Q: What is the target, and where does the binder sit on it?

A: It is DNA-damage-inducible protein J from Streptococcus, or possibly one domain of it. The site runs along a helix, through a loop and onto a short final helix. Every structure here, and every gain, loss or tie, is a computational estimate rather than a measurement.

Q: Here is the target sequence: MVAIIERNRDFKFLTNKELLEQAKINSKKQGTTLSKALDLFVKQVAITGEINLMSEEELEKERLFRQLQTEVNESIAEYKTGKYYTEEDLNERYGL

And here is the starting 73-residue minibinder: SPAEEGARFLIPFLARFLRKLREIFPGNDPFSRRKVQKGKRFARPLLREVLAAHPEAKDAEPLVEAEIEAPNQ

Predicted structure:
């Protein structure tokens, strides 16, 4: 009976504005809403008694990983459009 | 040619990406190992794409392959 439980109480918390908006966007891209995802998290913690999330340190490392991927993707995309780099450009941009 | 020179530098950049990734995730814990493996899965298609377009850059391929084949620590 826990899978379908009436949602009958609001809850407010303070969070970062830019991250909140991006989380709403990302939730919709996955076919849900941030509100539904947060409610599911409440159900999971209430049923299991456990919180299973990445730590702050792991999240910062995840941001760095994704930033590196973006930089690589952008470099490849620029190359494909015929933009060529001098050796100086590559040293400045990529530390080569 | 500028295109050949660009490809020769992009391949070492992929090797550097994989190395930096292991610096960010230096542990042998499951989280770090998974992230390093995800980086390898990201880099392999890019390496193939560059080499397919520019076979002349093949002499730089061992730099990336060494990082891809590096064991987890």
């Amino acid at each position: 009976m826990v899978a379908i439980i009436e949602r009958n109480r609001d809850f407010k918390f303070l969070t970062n504005k830019e991250l909140l908006e991006q989380a709403k966007i990302n939730s919709k891209k996955q076919g849900t809403t941030l509100s539904k995802a947060l409610d599911l998290f409440v159900k999971q913690v209430a049923i299991t008694g456990e919180i299973n999330l990445m730590s702050e340190e792991e999240l910062e490392k995840e941001r760095l990983f994704r930033q590196l991927q973006t930089e690589v993707n952008e470099s490849i995309a620029e190359y494909k459009t015929g933009k060529y780099y001098t050796e100086e450009d590559l040293n400045e941009r990529y530390g080569l | 040619s500028p295109a050949e020179e660009g490809a020769r530098f992009l391949i070492p950049f992929l090797a550097r990406f994989l190395r930096k990734l292991r610096e960010i995730f230096p542990g042998n814990d499951p989280f770090s190992r998974r992230k390093v493996q995800k980086g390898k899965r990201f880099a392999r298609p890019l390496l193939r794409e560059v080499l397919a377009a520019h076979p002349e850059a093949k002499d730089a391929e061992p730099l990336v392959e060494a990082e891809i084949e590096a064991p987890n620590q």

How are the changes compared?

A: Each trial alters the binder, which meets the target mainly through two helices. The best design so far, called the reference, is both the trial's parent and its comparison.

Q: Were the binder to carry F9A, how would it fare against the target?

A: Likely far better than the reference, so the change is kept. In helix 1, F9 lies against target E87 and L90, while alanine reaches only E87. Binder A7, F13 and R16 gain contacts with target Y79, S75 and N91, respectively, suggesting that removing the bulky ring lets the helix settle more closely.

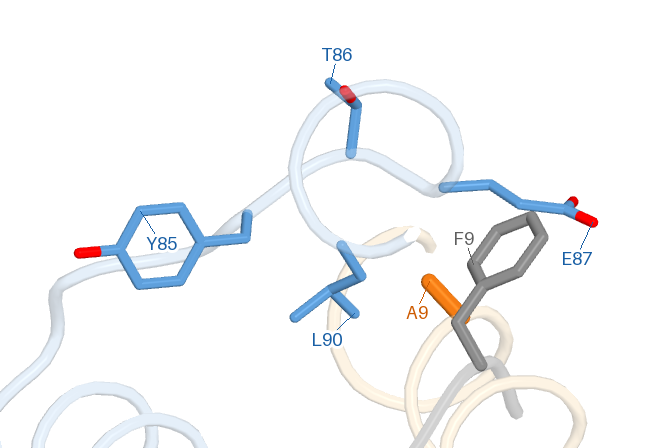
F9A near target Y85, T86, E87 and L90, with the old side chain gray, the new one orange and target residues blue. These views use one predicted model apiece and draw its polar contacts as dashes; the description keeps to bonds found in a majority of the models.

Q: I'm tempted to drop I24W+F42H. Would I miss a better binder?

A: No, predicted binding falls sharply. I24 in helix 1 rests against target K61, L64 and L68, and F42 in helix 2 covers target Q69, V72 and N73. The variant cannot be placed reliably. Tryptophan may be too large, or histidine too polar, but their effects cannot be separated.

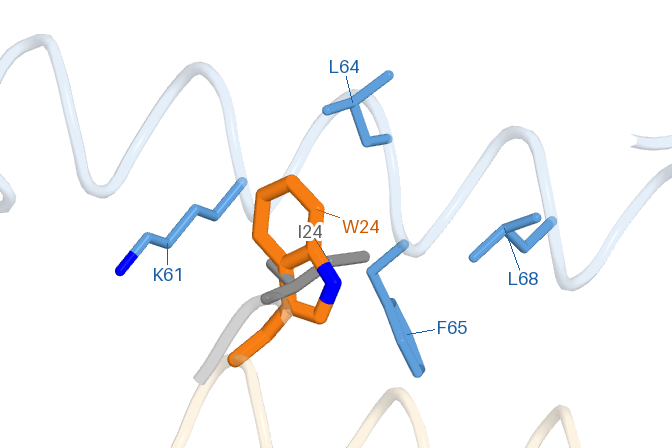
I24W with target K61, L64, F65 and L68.

Q: Tighter or looser binding after F17V?

A: Much looser, by prediction. From helix 1, F17 reaches a largely hydrophobic patch of target F65, L68, Q69, V72 and Y94. No dependable arrangement emerges with valine, which is also hydrophobic but probably too short to fill that space and less suited to a helix.

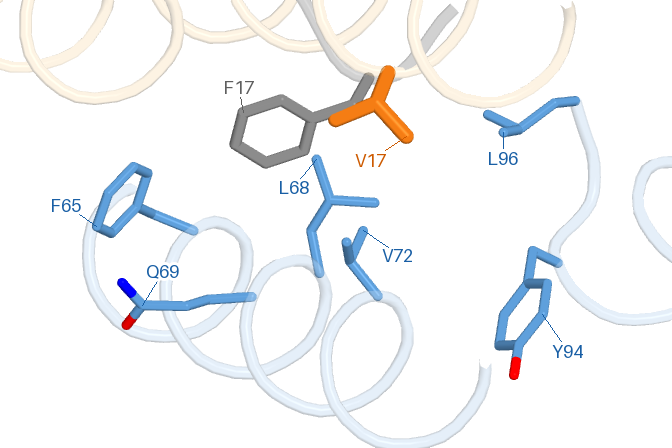
F17V among target F65, L68, Q69, V72, Y94 and L96.

Q: Does F13K+K20S weaken binding?

A: Yes, the predicted loss is large. Both sit in helix 1. F13 nestles among target E71, V72, S75, L90, R93 and Y94, with a backbone hydrogen bond to Y94. Lysine instead forms a salt bridge with target E78, and the binder shifts. S20 keeps K20's contact with target L68 but loses L96. An ion pair seems a poor exchange for a ring spanning both target helices, though K20S may contribute.

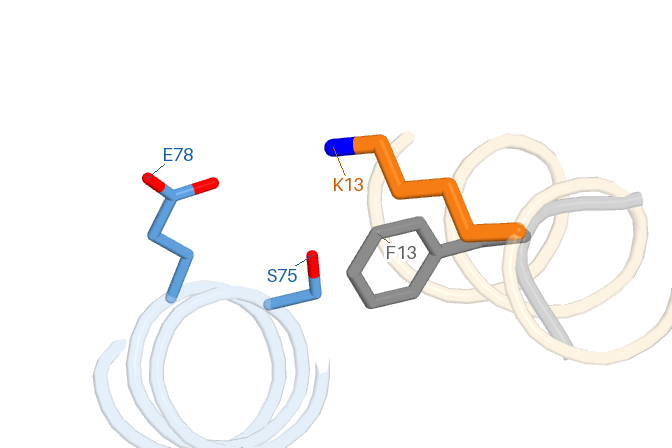
F13K with target S75 and E78, the old binder overlaid on the new pose.

Q: How would a binder carrying F13A+F31E compare?

A: Likely worse than the reference. A13 only grazes target S75, giving up the ring's broad contact. In helix 2, F31 leans on target M54 and E58, whereas glutamate finds no lasting partner and may be repelled by E58. The binder shifts, gaining a salt bridge from K20 to target E71 but losing A3's hold on target Y79 and Y84. Either missing ring could matter.

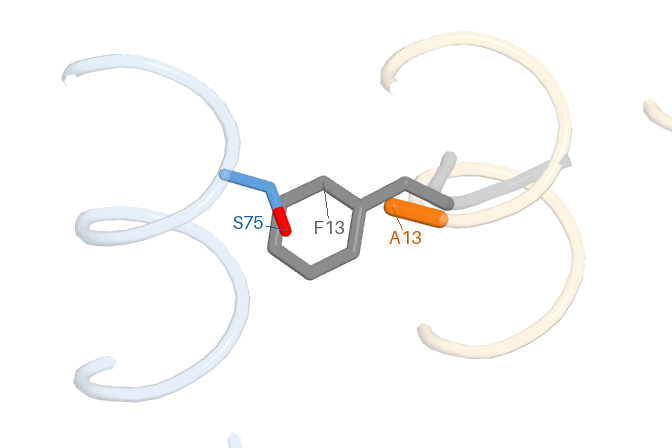
F13A beside target S75, the old binder overlaid on the new pose.

Q: Would leaving out A7F mean missing a better binder?

A: No, binding is expected to decline steeply. A7 in helix 1 sits against target Y79, and with phenylalanine the binder has no trustworthy placement. Probably a methyl group fits this gap and a ring does not.

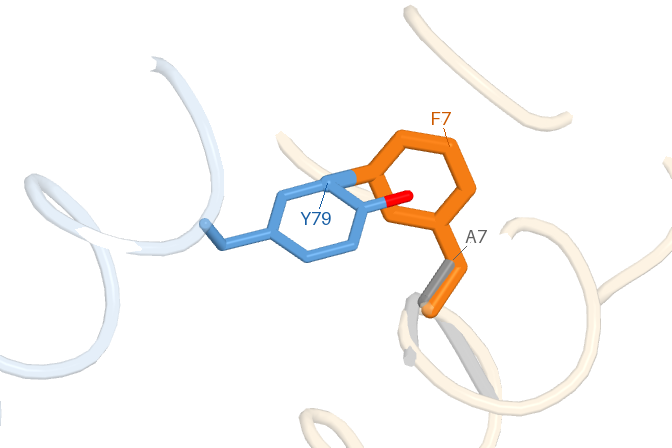
A7F beside target Y79.

Q: Tighter or looser after F13N?

A: Far looser, in the prediction. Asparagine touches and hydrogen-bonds to target S75 but loses the ring's other partners, including target V72, L90 and Y94, and the binder moves. This trial isolates position 13, and suggests that a small polar group cannot replace the broad nonpolar surface there.

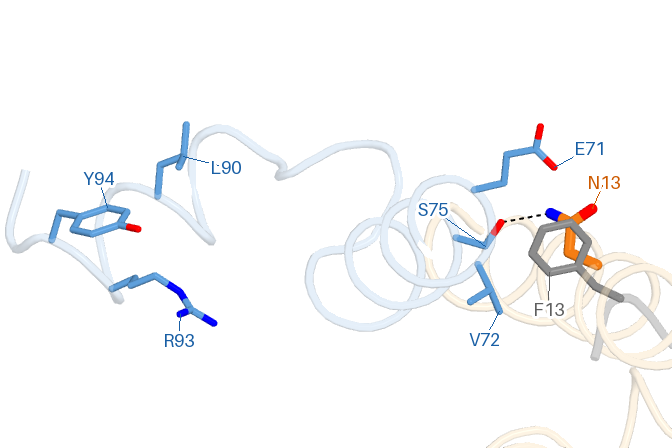
F13N among target E71, V72, S75, L90, R93 and Y94.

Q: Does F13K+K20A weaken binding?

A: Yes, computed binding is far weaker. The changes replace the ring between the target helices with a charge and shorten the side chain lying on target L68 and L96. The new complex is too uncertain to describe, but the result fits the other replacements of F13.

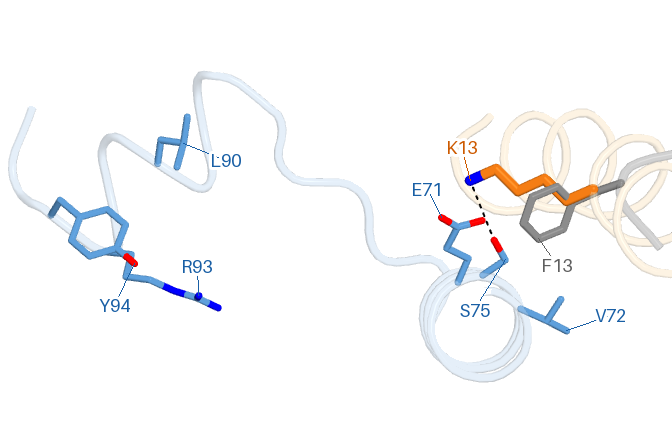
F13K among target E71, V72, S75, L90, R93 and Y94.

Q: Were the binder to carry G39V+F42T, how would it fare?

A: Likely far worse than the reference. In helix 2, G39 just brushes target F65, while F42 covers target Q69, V72 and N73. The variant finds no convincing position. Valine could crowd target F65, threonine could leave the ring's patch bare, and both branch close to the backbone, which helices tend to disfavor.

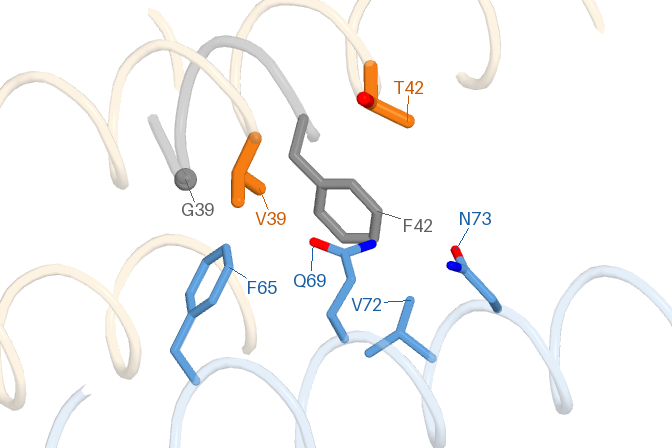
G39V+F42T with target F65, Q69, V72 and N73.

Q: I'm tempted to drop K38E+V50L. Would I miss a better binder?

A: Yes, keep it; it is predicted to bind better and becomes the reference. Both changes are in helix 2. K38 lies on target F65, near the positive target R66, and glutamate keeps that packing without the like charge. V50 has no steady partner, whereas the longer leucine reaches target I76 and Y79. Relieved repulsion, added packing or both may be responsible.

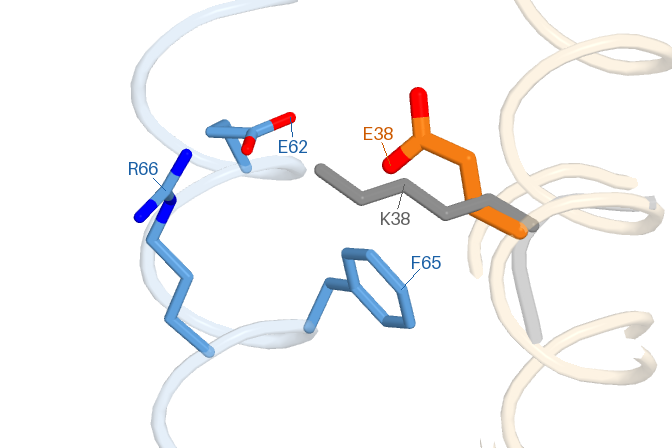
K38E near target E62, F65 and R66.

Q: Tighter or looser after P26D+H54W?

A: Neither, really, by prediction, so the reference stays. Both are loop residues: P26 skims target K61, and H54 hydrogen-bonds to target Y79. Neither replacement holds a contact, and L50 loses its packing, while A3 regains a backbone hydrogen bond to target Y79. The contacts do not clearly explain the tie.

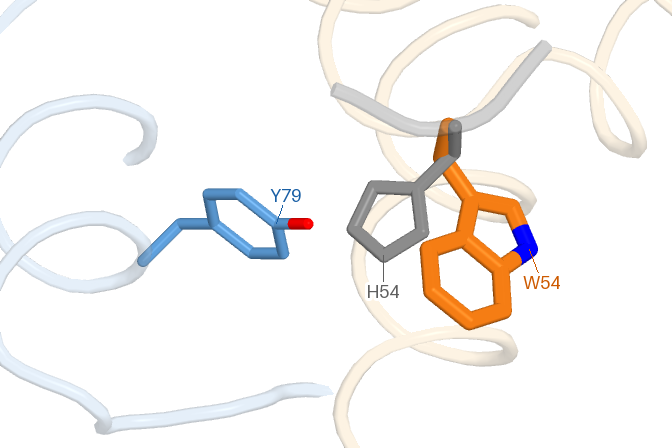
H54W beside target Y79.

Q: Does G6N+F31I weaken binding?

A: Yes, the modelled drop is large. G6 in helix 1 lightly touches target Y79, Y84 and Y85. Asparagine lies against the last two and hydrogen-bonds to the target backbone at K83 and Y85, but binder A3, A7 and L10 lose contacts, as though the helix were wedged away. Meanwhile I31 loses target M54 and scarcely reaches E58, so either change could be costly.

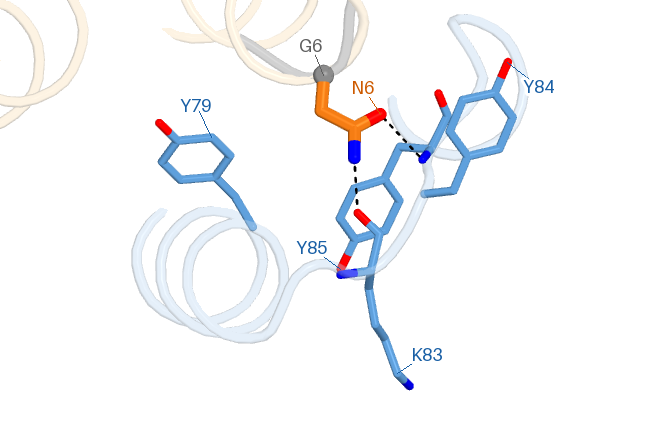
G6N with target Y79, K83, Y84 and Y85.

Q: How would the binder fare with A9L+L14I?

A: Likely worse than the reference. In helix 1, A9 meets target T86 and E87, but leucine keeps only T86, and I14 loses L14's faint touch on target V72. Binder L10, P12 and R16 also lose contacts with the target's short helix. As with F9A, this suggests position 9 suits a small residue, though L14I may share the cost.

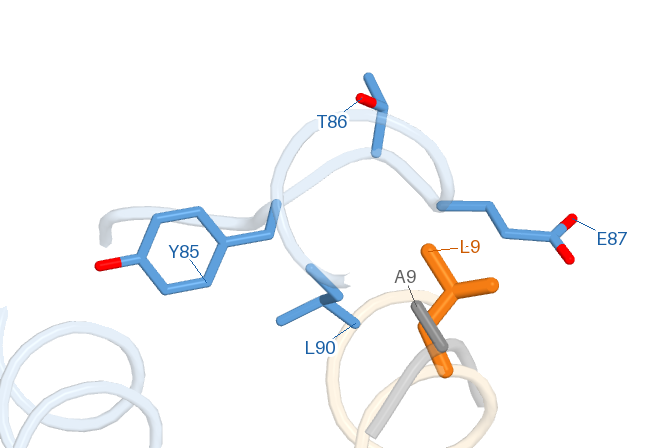
A9L near target Y85, T86, E87 and L90.

Q: If I set aside A3V+E38R, do I miss a better binder?

A: No, predicted binding declines. Early in helix 1, V3 touches target Y84 just as alanine does. R38 stays on target F65 and adds a salt bridge to target E62, but restores a positive charge near target R66, while L50 loses target I76. Repulsion may outweigh the new bridge, although valine's part is unknown.

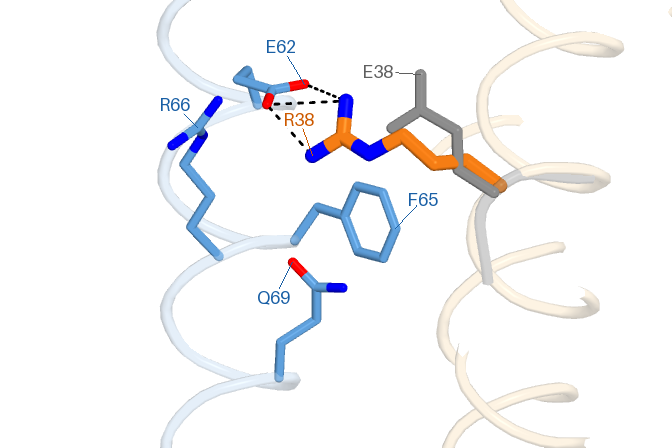
E38R near target E62, F65, R66 and Q69.

Q: Tighter or looser after K20I+L46R?

A: Tighter, by prediction, and this becomes the reference. In helix 1, I20 keeps lysine's contact with target L68 and adds Y94, plausibly suiting those nonpolar neighbors better. In helix 2, R46 lies on target I76 as leucine does and adds a hydrogen bond to target N73; arginine offers both a hydrocarbon stem and a polar tip. Neither change can be credited alone.

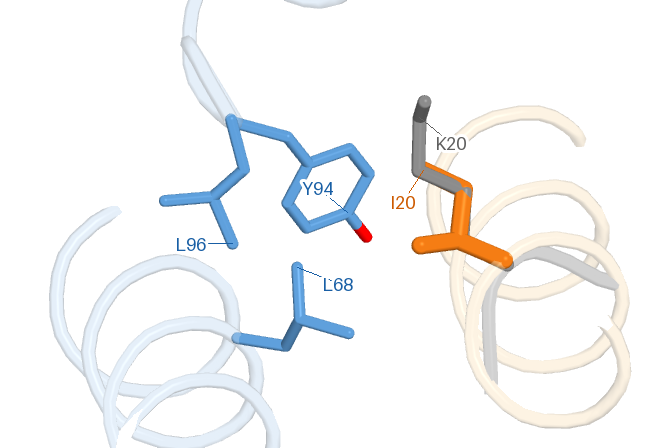
K20I with target L68, Y94 and L96.

Q: Does G6L+L10M weaken binding?

A: Yes, it is expected to. In helix 1, L6 presses on target Y79, K80 and Y84, where glycine makes only glancing contact with the region. M10 keeps target S75, I76 and Y79 but trades L90 for Y84. Binder P2 and A3 lose target Y84, so added bulk may be displacing existing contacts.

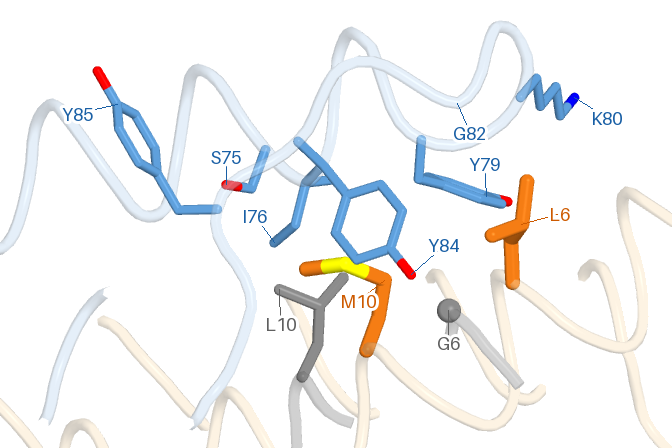
G6L+L10M with target S75, I76, Y79, K80, Y84 and Y85.

Q: Were the binder to carry L21Y, how would it fare?

A: Likely far worse than the reference. L21 in helix 1 rests on target F65. Tyrosine keeps that contact and hydrogen-bonds to target Q69, yet F13 loses target E71 and S75, and P12 loses target E87. The larger ring may disturb the fit farther along the helix.

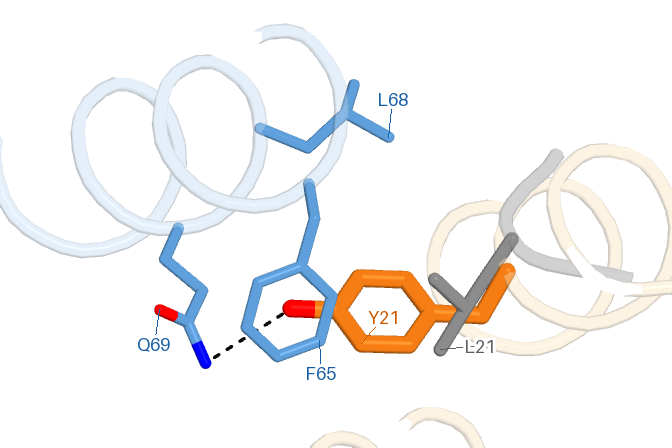
L21Y with target F65, L68 and Q69.

Q: Which design ranks highest overall?

A: The one carrying F9A+K20I+K38E+L46R+V50L. It is predicted to bind far better than the start, with a confidently modelled interface.

Its sequence is: SPAEEGARALIPFLARFLRILREIFPGNDPFSRRKVQEGKRFARPRLRELLAAHPEAKDAEPLVEAEIEAPNQ

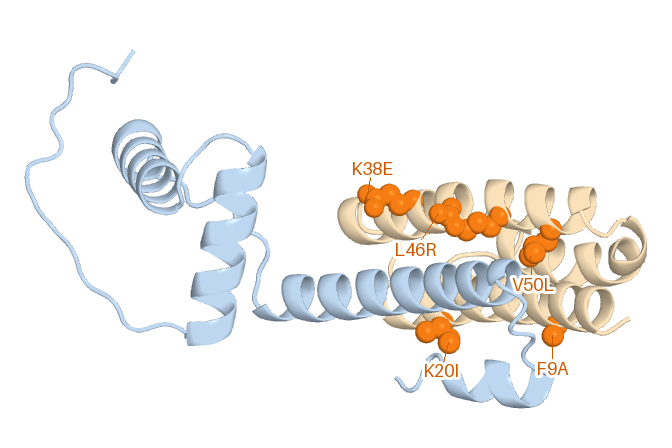
The final complex, with the target pale blue, the binder pale orange and side chains differing from the start as orange spheres.

Q: So what does this target want from a binder?

A: The predictions favor a hydrophobic face built around aromatic rings. Single changes support binder F13, between target V72, L90 and Y94, and binder F17, against target F65, L68 and V72. Leucine is preferred to tyrosine at binder position 21. Binder F31 and F42 also look useful, though they are only altered alongside other residues.

Early in helix 1, they favor small side chains: alanine at 7 and 9, and probably glycine at 6. Around the core, paired changes point to isoleucine at 20, leucine at 50, arginine at 46 beside target N73, and glutamate at 38 near target R66.

They disfavor shrinking the core rings or making them polar, crowding helix 1, and probably placing positive charge near target R66. A new hydrogen bond or salt bridge is not expected to pay when it costs the surrounding packing.